User: How does a small protein grip a mostly helical patch where greasy side chains lie among charged ones, when burying the first sort risks stripping water from the second? My target is a DUF3240 domain-containing protein from Gammaproteobacteria, and my binder is an 82-residue minibinder.

Target: MNENPLVQLTLAYPRPAERQLLADLLEIDPDLAGFTTLHAEGHGHGFARASVQEQVSGRAERALLLAVLPEDSARRLVEGLRMRLPSPEIAYWMSPIIEFGRIVE

Starting binder: MSLREELESSRREFRAAADEFRRSIERHGRLSEEELRRADRYRDQAYELRERALAAGGELAALWKEVFKAMMEIIDVLVAAR

Folding the sequences together gives this model.
């Protein structure tokens, strides 16, 4: 049984926090390798700390960061972020990875 | 105790605790419930100091980064013991 399986860590956060978030992740894990960021648009009226413009429009600029890494590494990143960037606007989740590989080895 | 002294004391305390926890795992294969509660208290301590150190800025904010690194040593032990 794999005791440290790969997971996909997803962080969802406000776009303006991205620079600080990335800086904190690299402070926590300087060897953090591949991750992808996506720009997204949040919908609804429950946005904490949304700008006045975002509150009026009902749309908030969000981003997602996706990384595939061992579960222990993902947990370490989350615990580090809780201490460095304690924000209720940042959510995370982990998904199991059935298989990860590159098309060309 | 001044904020600087609290930060320096916490840094030393956290590093010593990480070493202590590593030894406990080597001897007993796990951390006790009391050791886990101590780790939780250390995390709270680091978090509380963060607000004060970042508000003070400059040298004290930099010192808090060293406290954070020491706390990550404890976290590394906790993650490895899973």
């Amino acid at each position: 049984m794999n005791e440290n399986p790969l997971v996909q860590l997803t962080l969802a956060y406000p776009r303006p926090a991205e620079r600080q978030l990335l800086a904190d992740l690299l402070e926590i894990d300087p060897d953090l390798a591949g991750f992808t960021t996506l720009h997204a648009e949040g919908h609804g009226h429950g946005f904490a700390r949304a700008s006045v413009q975002e509150q009026v429009s009902g749309r908030a600029e969000r981003a997602l960061l996706l990384a595939v890494l061992p579960e222990d590494s993902a947990r370490r990143l989350v615990e580090g972020l809780r201490m460095r960037l304690p924000s209720p606007e940042i959510a995370y989740w982990m998904s199991p990875i059935i298989e990860f590989g590159r098309i060309v080895e | 105790m001044s904020l600087r002294e609290e930060l320096e004391s916490s840094r030393r305390e956290f590093r010593a605790a990480a070493d202590e926890f590593r030894r406990s795992i080597e001897r007993h294969g796990r951390l006790s419930e009391e050791e886990l509660r101590r780790a939780d208290r250390y995390r709270d301590q680091a978090y509380e100091l963060r607000e004060r150190a970042l508000a003070a800025g400059g040298e004290l904010a930099a010192l808090w980064k060293e406290v954070f690194k020491a706390m990550m040593e404890i976290i590394d032990v906790l993650v490895a013991a899973r």

Advisor: It has to match both shape and charge, and the starting binder has no reliably predicted placement on the target. All structures and binding outcomes here come from computation, not measurement.

User: Take binder Asp76 to Leu, in the third helix, with no dependable starting contacts. Is this mutant predicted to be a poorer binder than the start?

Advisor: Yes, a poorer one. Its placement is also uncertain, so contacts cannot explain why trading a charge for a greasy group hurts. The start stays.

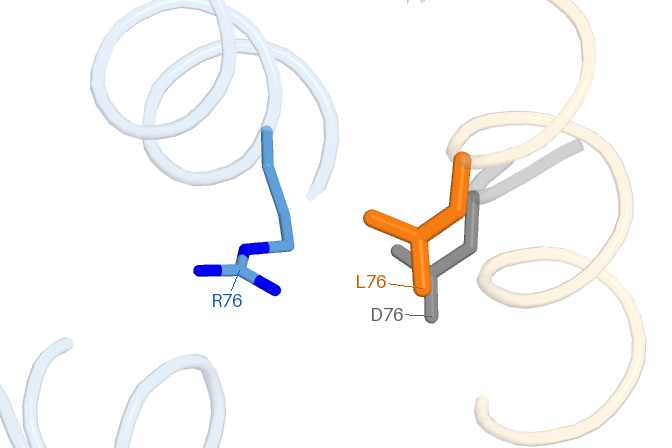
Binder Asp76 to Leu near target Arg76, with the old side chain gray, the new one orange and target residues blue. Only one of the repeated predictions is pictured each time, with dashes for its possible hydrogen bonds; a bond that most other predictions lack is treated as absent in the text.

User: Next are binder Phe68 to Leu, in the third helix, and Arg82 to Lys, at the tail, neither with known partners. Does this mutant outperform the start in predicted binding?

Advisor: No, it underperforms and is dropped. There is still no trustworthy pose, and the two changes cannot be judged separately.

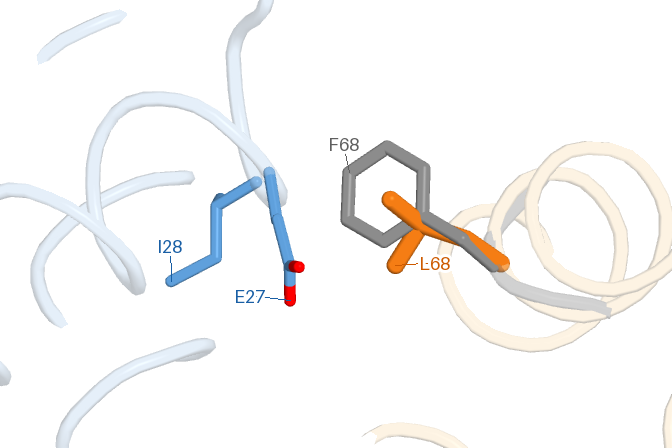
Binder Phe68 to Leu near target Glu27 and Ile28, with the old binder laid onto the new pose.

User: With Phe68 to His alone, its contacts still unknown, does the binder lose predicted affinity?

Advisor: Yes, so Phe68 stays. Histidine offers a smaller, more polar ring, but without a settled pose the cause is unclear.

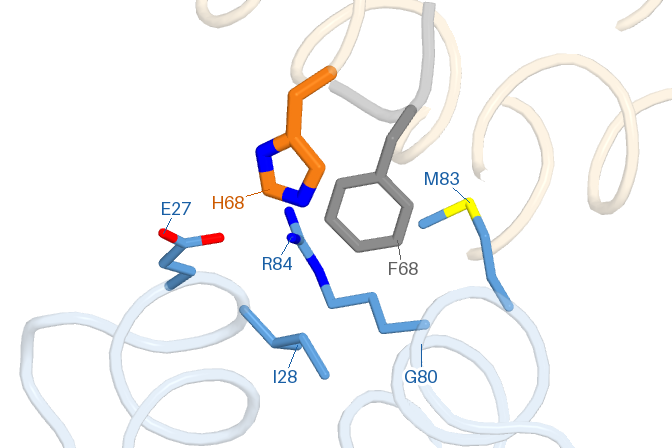
Binder Phe68 to His near target Glu27, Ile28, Gly80, Met83 and Arg84.

User: Binder Ala46, in the second helix, has no established partner either. After Ala46 to Val, how well is it expected to bind?

Advisor: Probably better than before, and this becomes the best design so far. A credible pose emerges, with Val46 against target Met83. The branched nonpolar side chain plausibly fills space that alanine leaves empty.

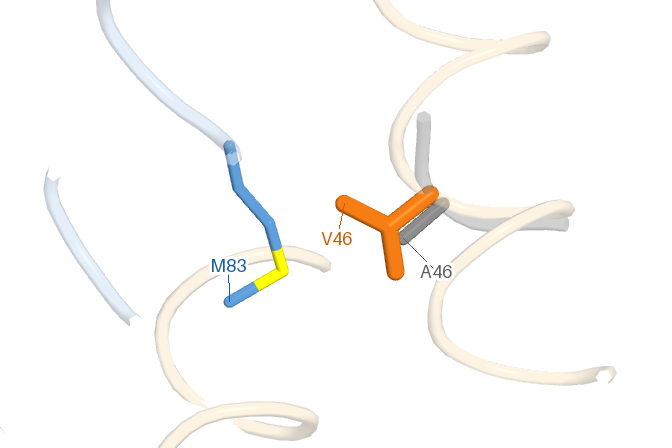
Binder Ala46 to Val beside target Met83.

User: In that design, binder Phe68 rests against target Ile28, Gly80, Met83 and Arg84. Say what Phe68 to Met does to the modelled interaction.

Advisor: It loosens it, and the pose becomes uncertain, so Phe68 is kept. With neither methionine nor histidine substituting well, this spot seems to favor a broad, rigid, nonpolar ring.

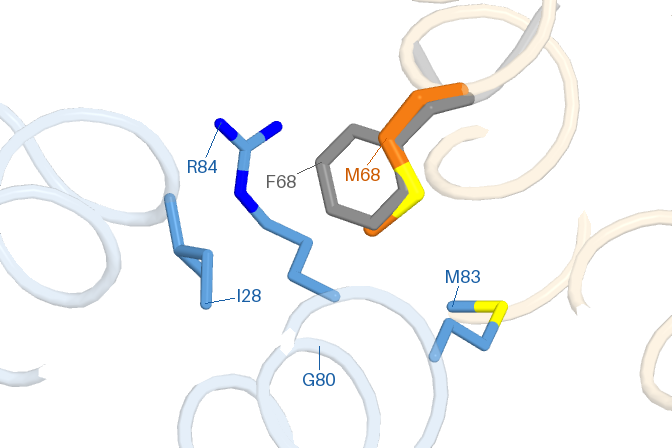
Binder Phe68 to Met near target Ile28, Gly80, Met83 and Arg84.

User: One turn along, binder Met72 lies against target Arg76 and Gly80. Is the Met72 to Tyr mutant a poorer predicted binder than the best design so far?

Advisor: Yes, much poorer, and it is discarded. No reliable pose remains. Glycine lets a neighboring helix come close, and a stiff ring may not fit where flexible methionine does.

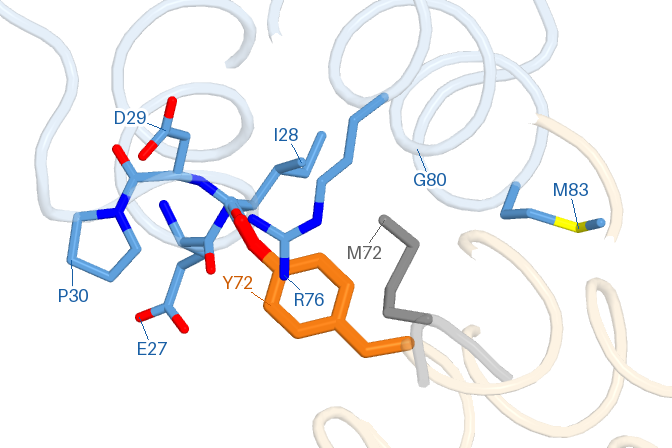
Binder Met72 to Tyr near target Ile28, Arg76, Gly80 and Met83.

User: Now pair binder Tyr47 to Val with Leu60 to Glu. Tyr47, in the second helix, touches target Pro86, while Leu60, in the third, has no lasting target contact. Does this outperform the best design so far in predicted binding?

Advisor: Yes, by a large margin, and both changes carry forward. Val47 meets target Met83 as well as Pro86, binder Arg50 gains contact with target Arg84 and Pro86, and Glu60 has no steady partner. Removing the bulky ring may let the second helix settle closer, though neither change is tested alone.

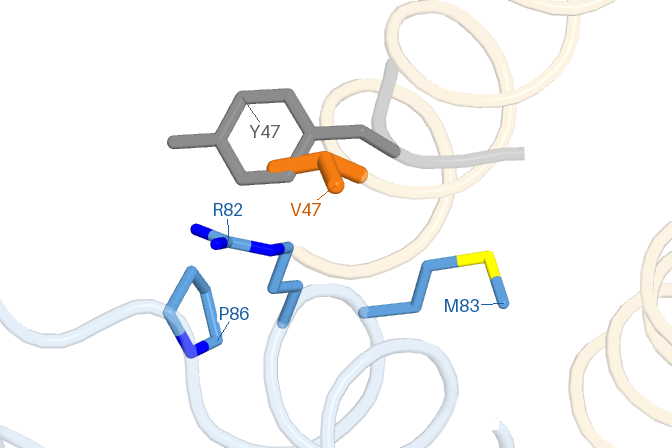
Binder Tyr47 to Val near target Arg82, Met83 and Pro86.

User: Binder Met72 still touches target Arg76 and Gly80. Does Met72 to Phe lose predicted affinity?

Advisor: Yes, a great deal, so Met72 stays. Phe72 keeps those partners and adds target Ile28 and Met83, so touching more does not mean fitting better. Since phenylalanine lacks tyrosine's hydroxyl, the ring's bulk or rigidity is the likely shared problem.

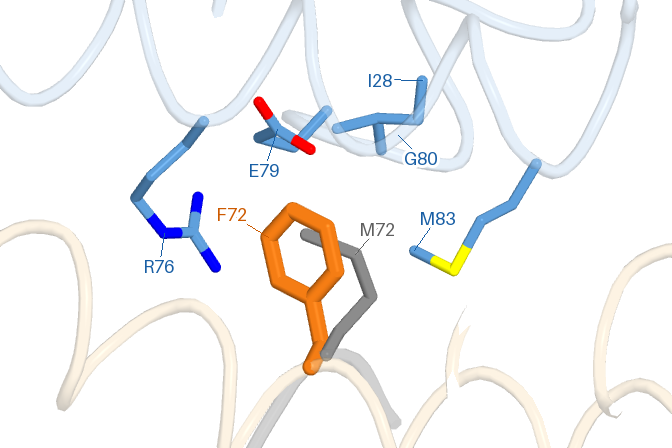
Binder Met72 to Phe near target Ile28, Arg76, Glu79, Gly80 and Met83.

User: Binder Gln45, in the second helix, has no steady target contact. After Gln45 to Leu, how well should it bind?

Advisor: Probably about as well as before, and the change is not kept. Leu45 also finds no partner, so its greasiness presumably has nothing to bury against.

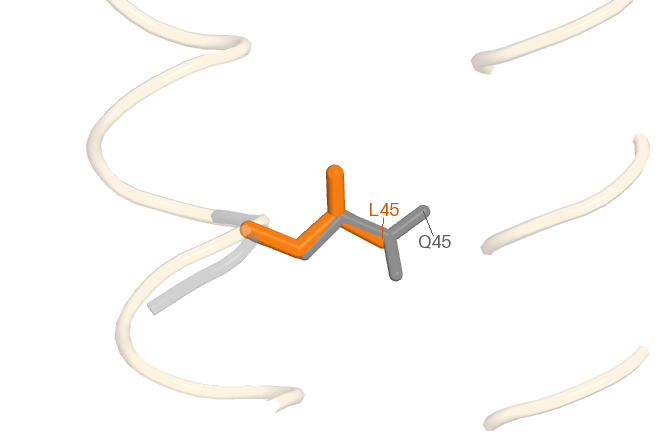
Binder Gln45 to Leu, with no target residue close enough to draw.

User: Binder Arg82 forms a salt bridge with target Glu71 and leans against the like-charged Arg75. Say what Arg82 to His does to the modelled interaction.

Advisor: Nothing notable; it holds, and Arg82 stays. His82 only grazes target Arg75. Losing an attraction and a repulsion together may roughly cancel.

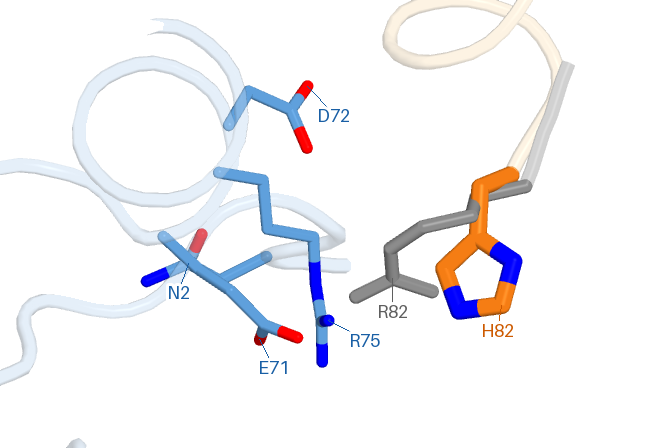
Binder Arg82 to His near target Glu71, Asp72 and Arg75.

User: Binder Val79, late in the third helix, touches target Asp72. Is Val79 to Ile predicted to be a poorer binder than the best design so far?

Advisor: No, a better one, and it is carried forward. Ile79 reaches target Arg75 and Arg76 as well as Asp72. Its extra carbon probably helps cover the arginines' nonpolar stems, showing how charged residues can offer packing surface.

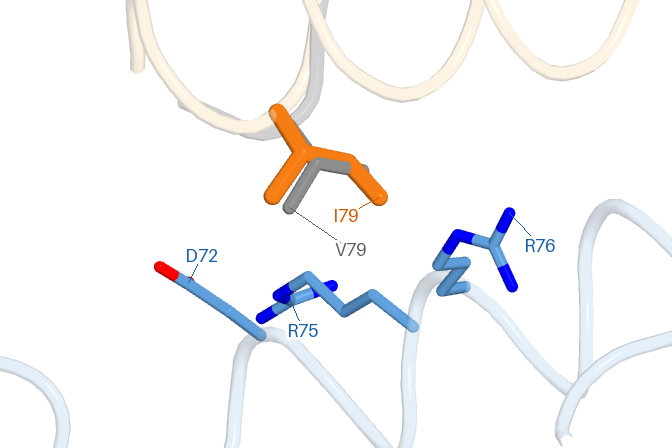
Binder Val79 to Ile beside target Asp72, Arg75 and Arg76.

User: Binder Ala81 ends that helix and has no persistent target contact. Does Ala81 to Asn outperform the best design so far in the predictions?

Advisor: No, they perform alike, so alanine remains. The new amide finds no steady partner, which likely explains the indifference.

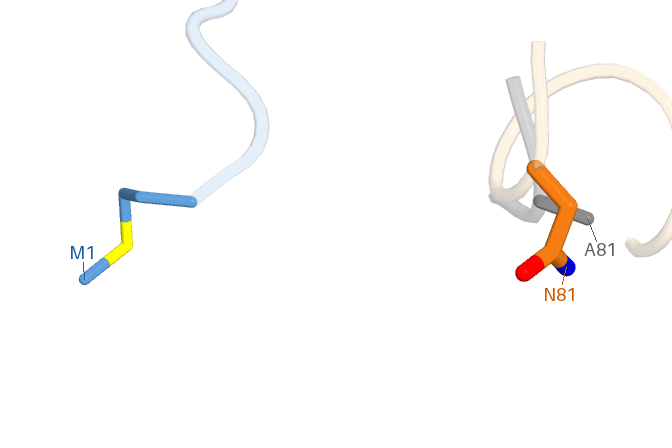
Binder Ala81 to Asn near target Met1.

User: Binder Val46 sits against target Met83. Does Val46 to Glu lose predicted affinity?

Advisor: Yes, heavily, so Val46 stays. Glu46 still touches Met83, and binder Met72 now does too. But binder Val47 loses target Met83 and Pro86, and binder Trp64 loses Met83. A carboxylate is costly to bury and probably disturbs this nonpolar cluster.

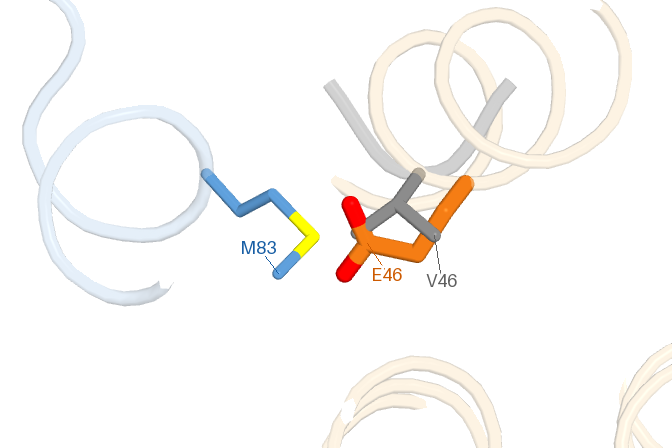
Binder Val46 to Glu beside target Met83.

User: Binder Glu26, in the first helix, makes no regular target contact. After Glu26 to Ala, how well is it expected to bind?

Advisor: Probably about as well as before, and Glu26 is retained. Alanine makes no contact either, so this charge seems too remote to matter.

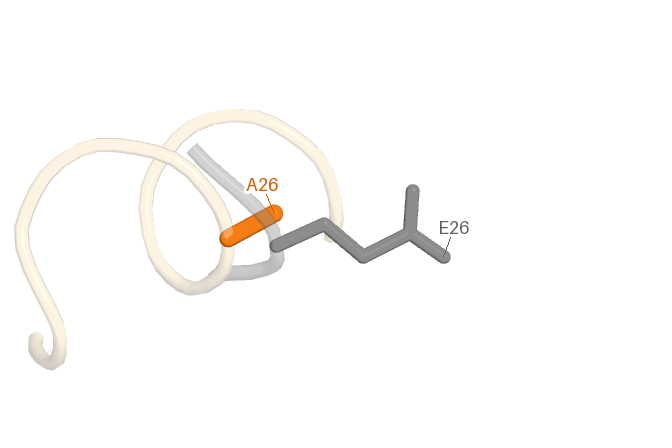
Binder Glu26 to Ala, with no target residue within drawing range.

User: Combine binder Glu35 to Gln with Gln45 to Leu, both second-helix positions without steady target partners. What happens to the modelled interaction?

Advisor: It holds, and neither change is adopted. Both new residues stay off the interface, consistent with the earlier result at position 45.

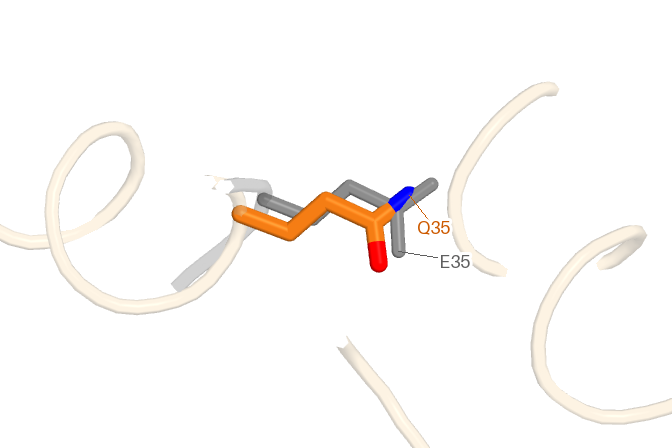
Binder Glu35 to Gln, with no target residue near enough to show.

User: In the third helix, binder Met71 touches target Met83, and binder Ile75 touches target Glu79. With Met71 to Ser and Ile75 to Val, is it a poorer predicted binder than the best design so far?

Advisor: No, an equivalent one, and the pair is not kept. Both smaller residues retain their partners, although salt bridges disappear between binder Arg43 and target Glu79, and between binder Arg82 and target Glu71. Those exposed charge pairs may contribute little, since water competes for them.

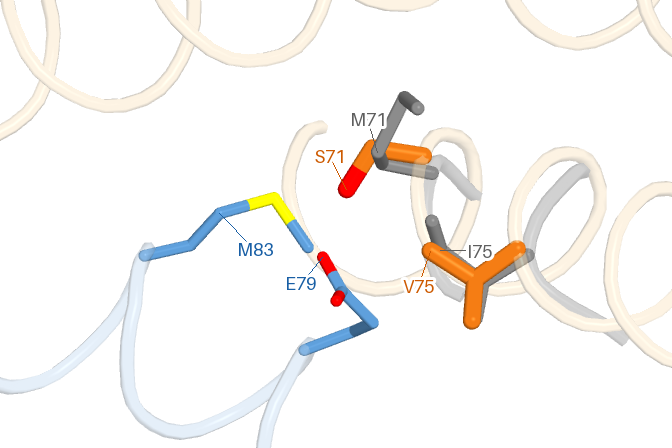
Binder Met71 to Ser and Ile75 to Val near target Glu79 and Met83.

User: With Ile79 in place, binder Arg82 bridges to target Glu71 and Asp72 while still lying against Arg75. Does Arg82 to His outperform the best design so far in predicted binding?

Advisor: No, they perform alike, and Arg82 stays. His82 merely brushes target Asp72, suggesting again that the tail's charge interactions bring little net benefit.

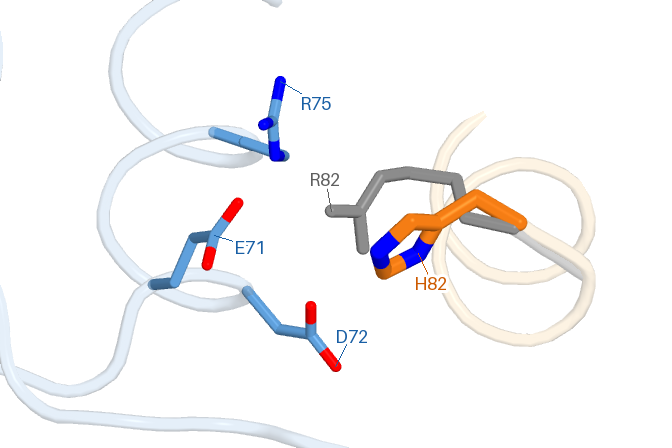
Binder Arg82 to His near target Glu71, Asp72 and Arg75.

User: Take binder Glu35, which has no steady target partner, to Gln by itself. Is predicted affinity lost?

Advisor: No, it is preserved, and Glu35 remains. Gln35 is likewise out of contact, so the target apparently does not sense this charge.

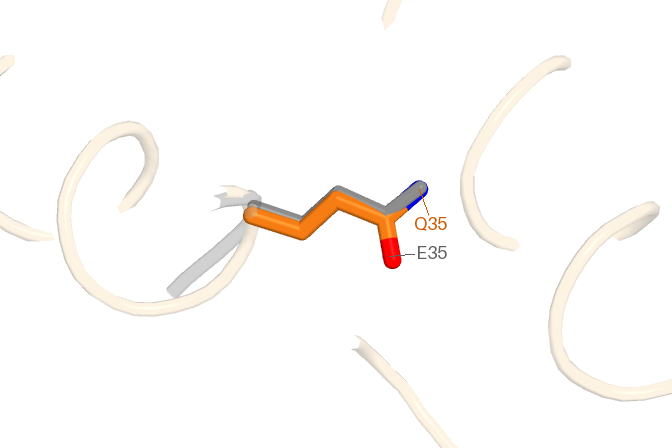
Binder Glu35 to Gln, with no target residue close enough to draw.

User: Binder Ala80, near the end of the third helix, has no lasting target contact. After Ala80 to Gly, how well should it bind?

Advisor: Probably about as well as before, so Ala80 is kept. Gly80 has no steady partner, and binder Trp64 loses touch with target Met83, a distant shift that the local contacts do not explain.

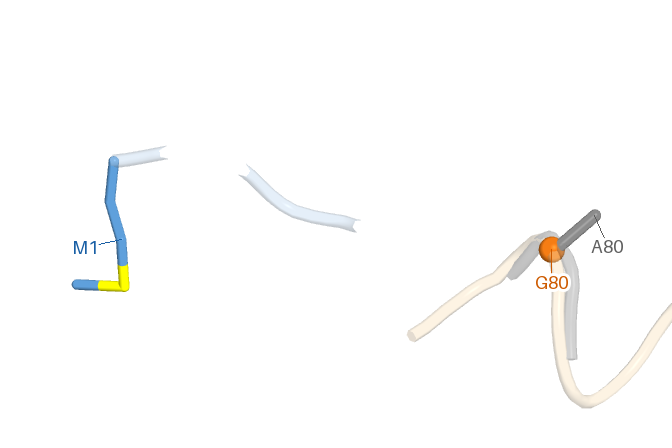
Binder Ala80 to Gly near target Met1.

User: Which design is best overall?

Advisor: The one carrying Ala46 to Val, Tyr47 to Val, Leu60 to Glu and Val79 to Ile. It is predicted to bind far better than the start, with a confidently modelled interface.

Final binder: MSLREELESSRREFRAAADEFRRSIERHGRLSEEELRRADRYRDQVVELRERALAAGGEEAALWKEVFKAMMEIIDVLIAAR

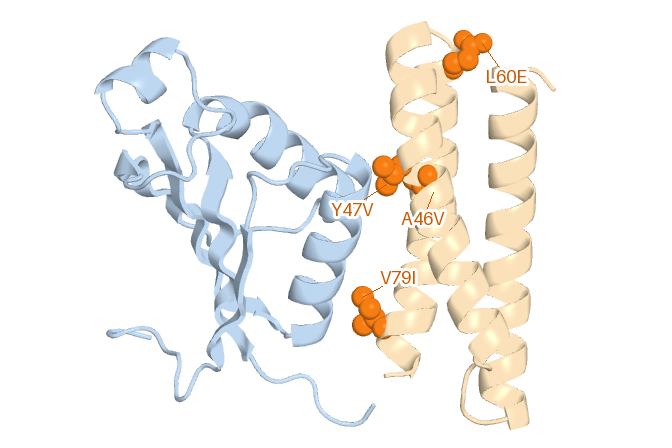
The whole final complex, with the target pale blue, the binder pale orange and the side chains that differ from the start as orange spheres.

User: What does this target want from a binder?

Advisor: The predictions favor a close nonpolar fit around target Met83. That means valine at binder position 46, where alanine and glutamate do worse, and a phenylalanine ring at 68, spanning target Ile28, Gly80, Met83 and Arg84. Valine at 47 also suits, though its benefit cannot be separated from Glu60's. Further along, they favor flexible methionine at binder 72, over target Gly80, and isoleucine at 79, against target Arg75 and Arg76.

Binder Trp64 joins the Met83 cluster, Arg50 hydrogen-bonds to the backbone of target Arg84, and Asp76 forms a salt bridge with target Arg76. The first two are never varied, and Asp76 is replaced only before a pose emerges, so their worth is less certain. Binder positions 71 and 75 tolerate shrinking together, the salt bridges of Arg43 and Arg82 appear dispensable, and the changes tried at 26, 35, 45, 80 and 81 make little difference.

The predictions argue against a negative charge at binder 46, histidine or methionine at 68, and a bulky ring at 72, even one that touches more of the target.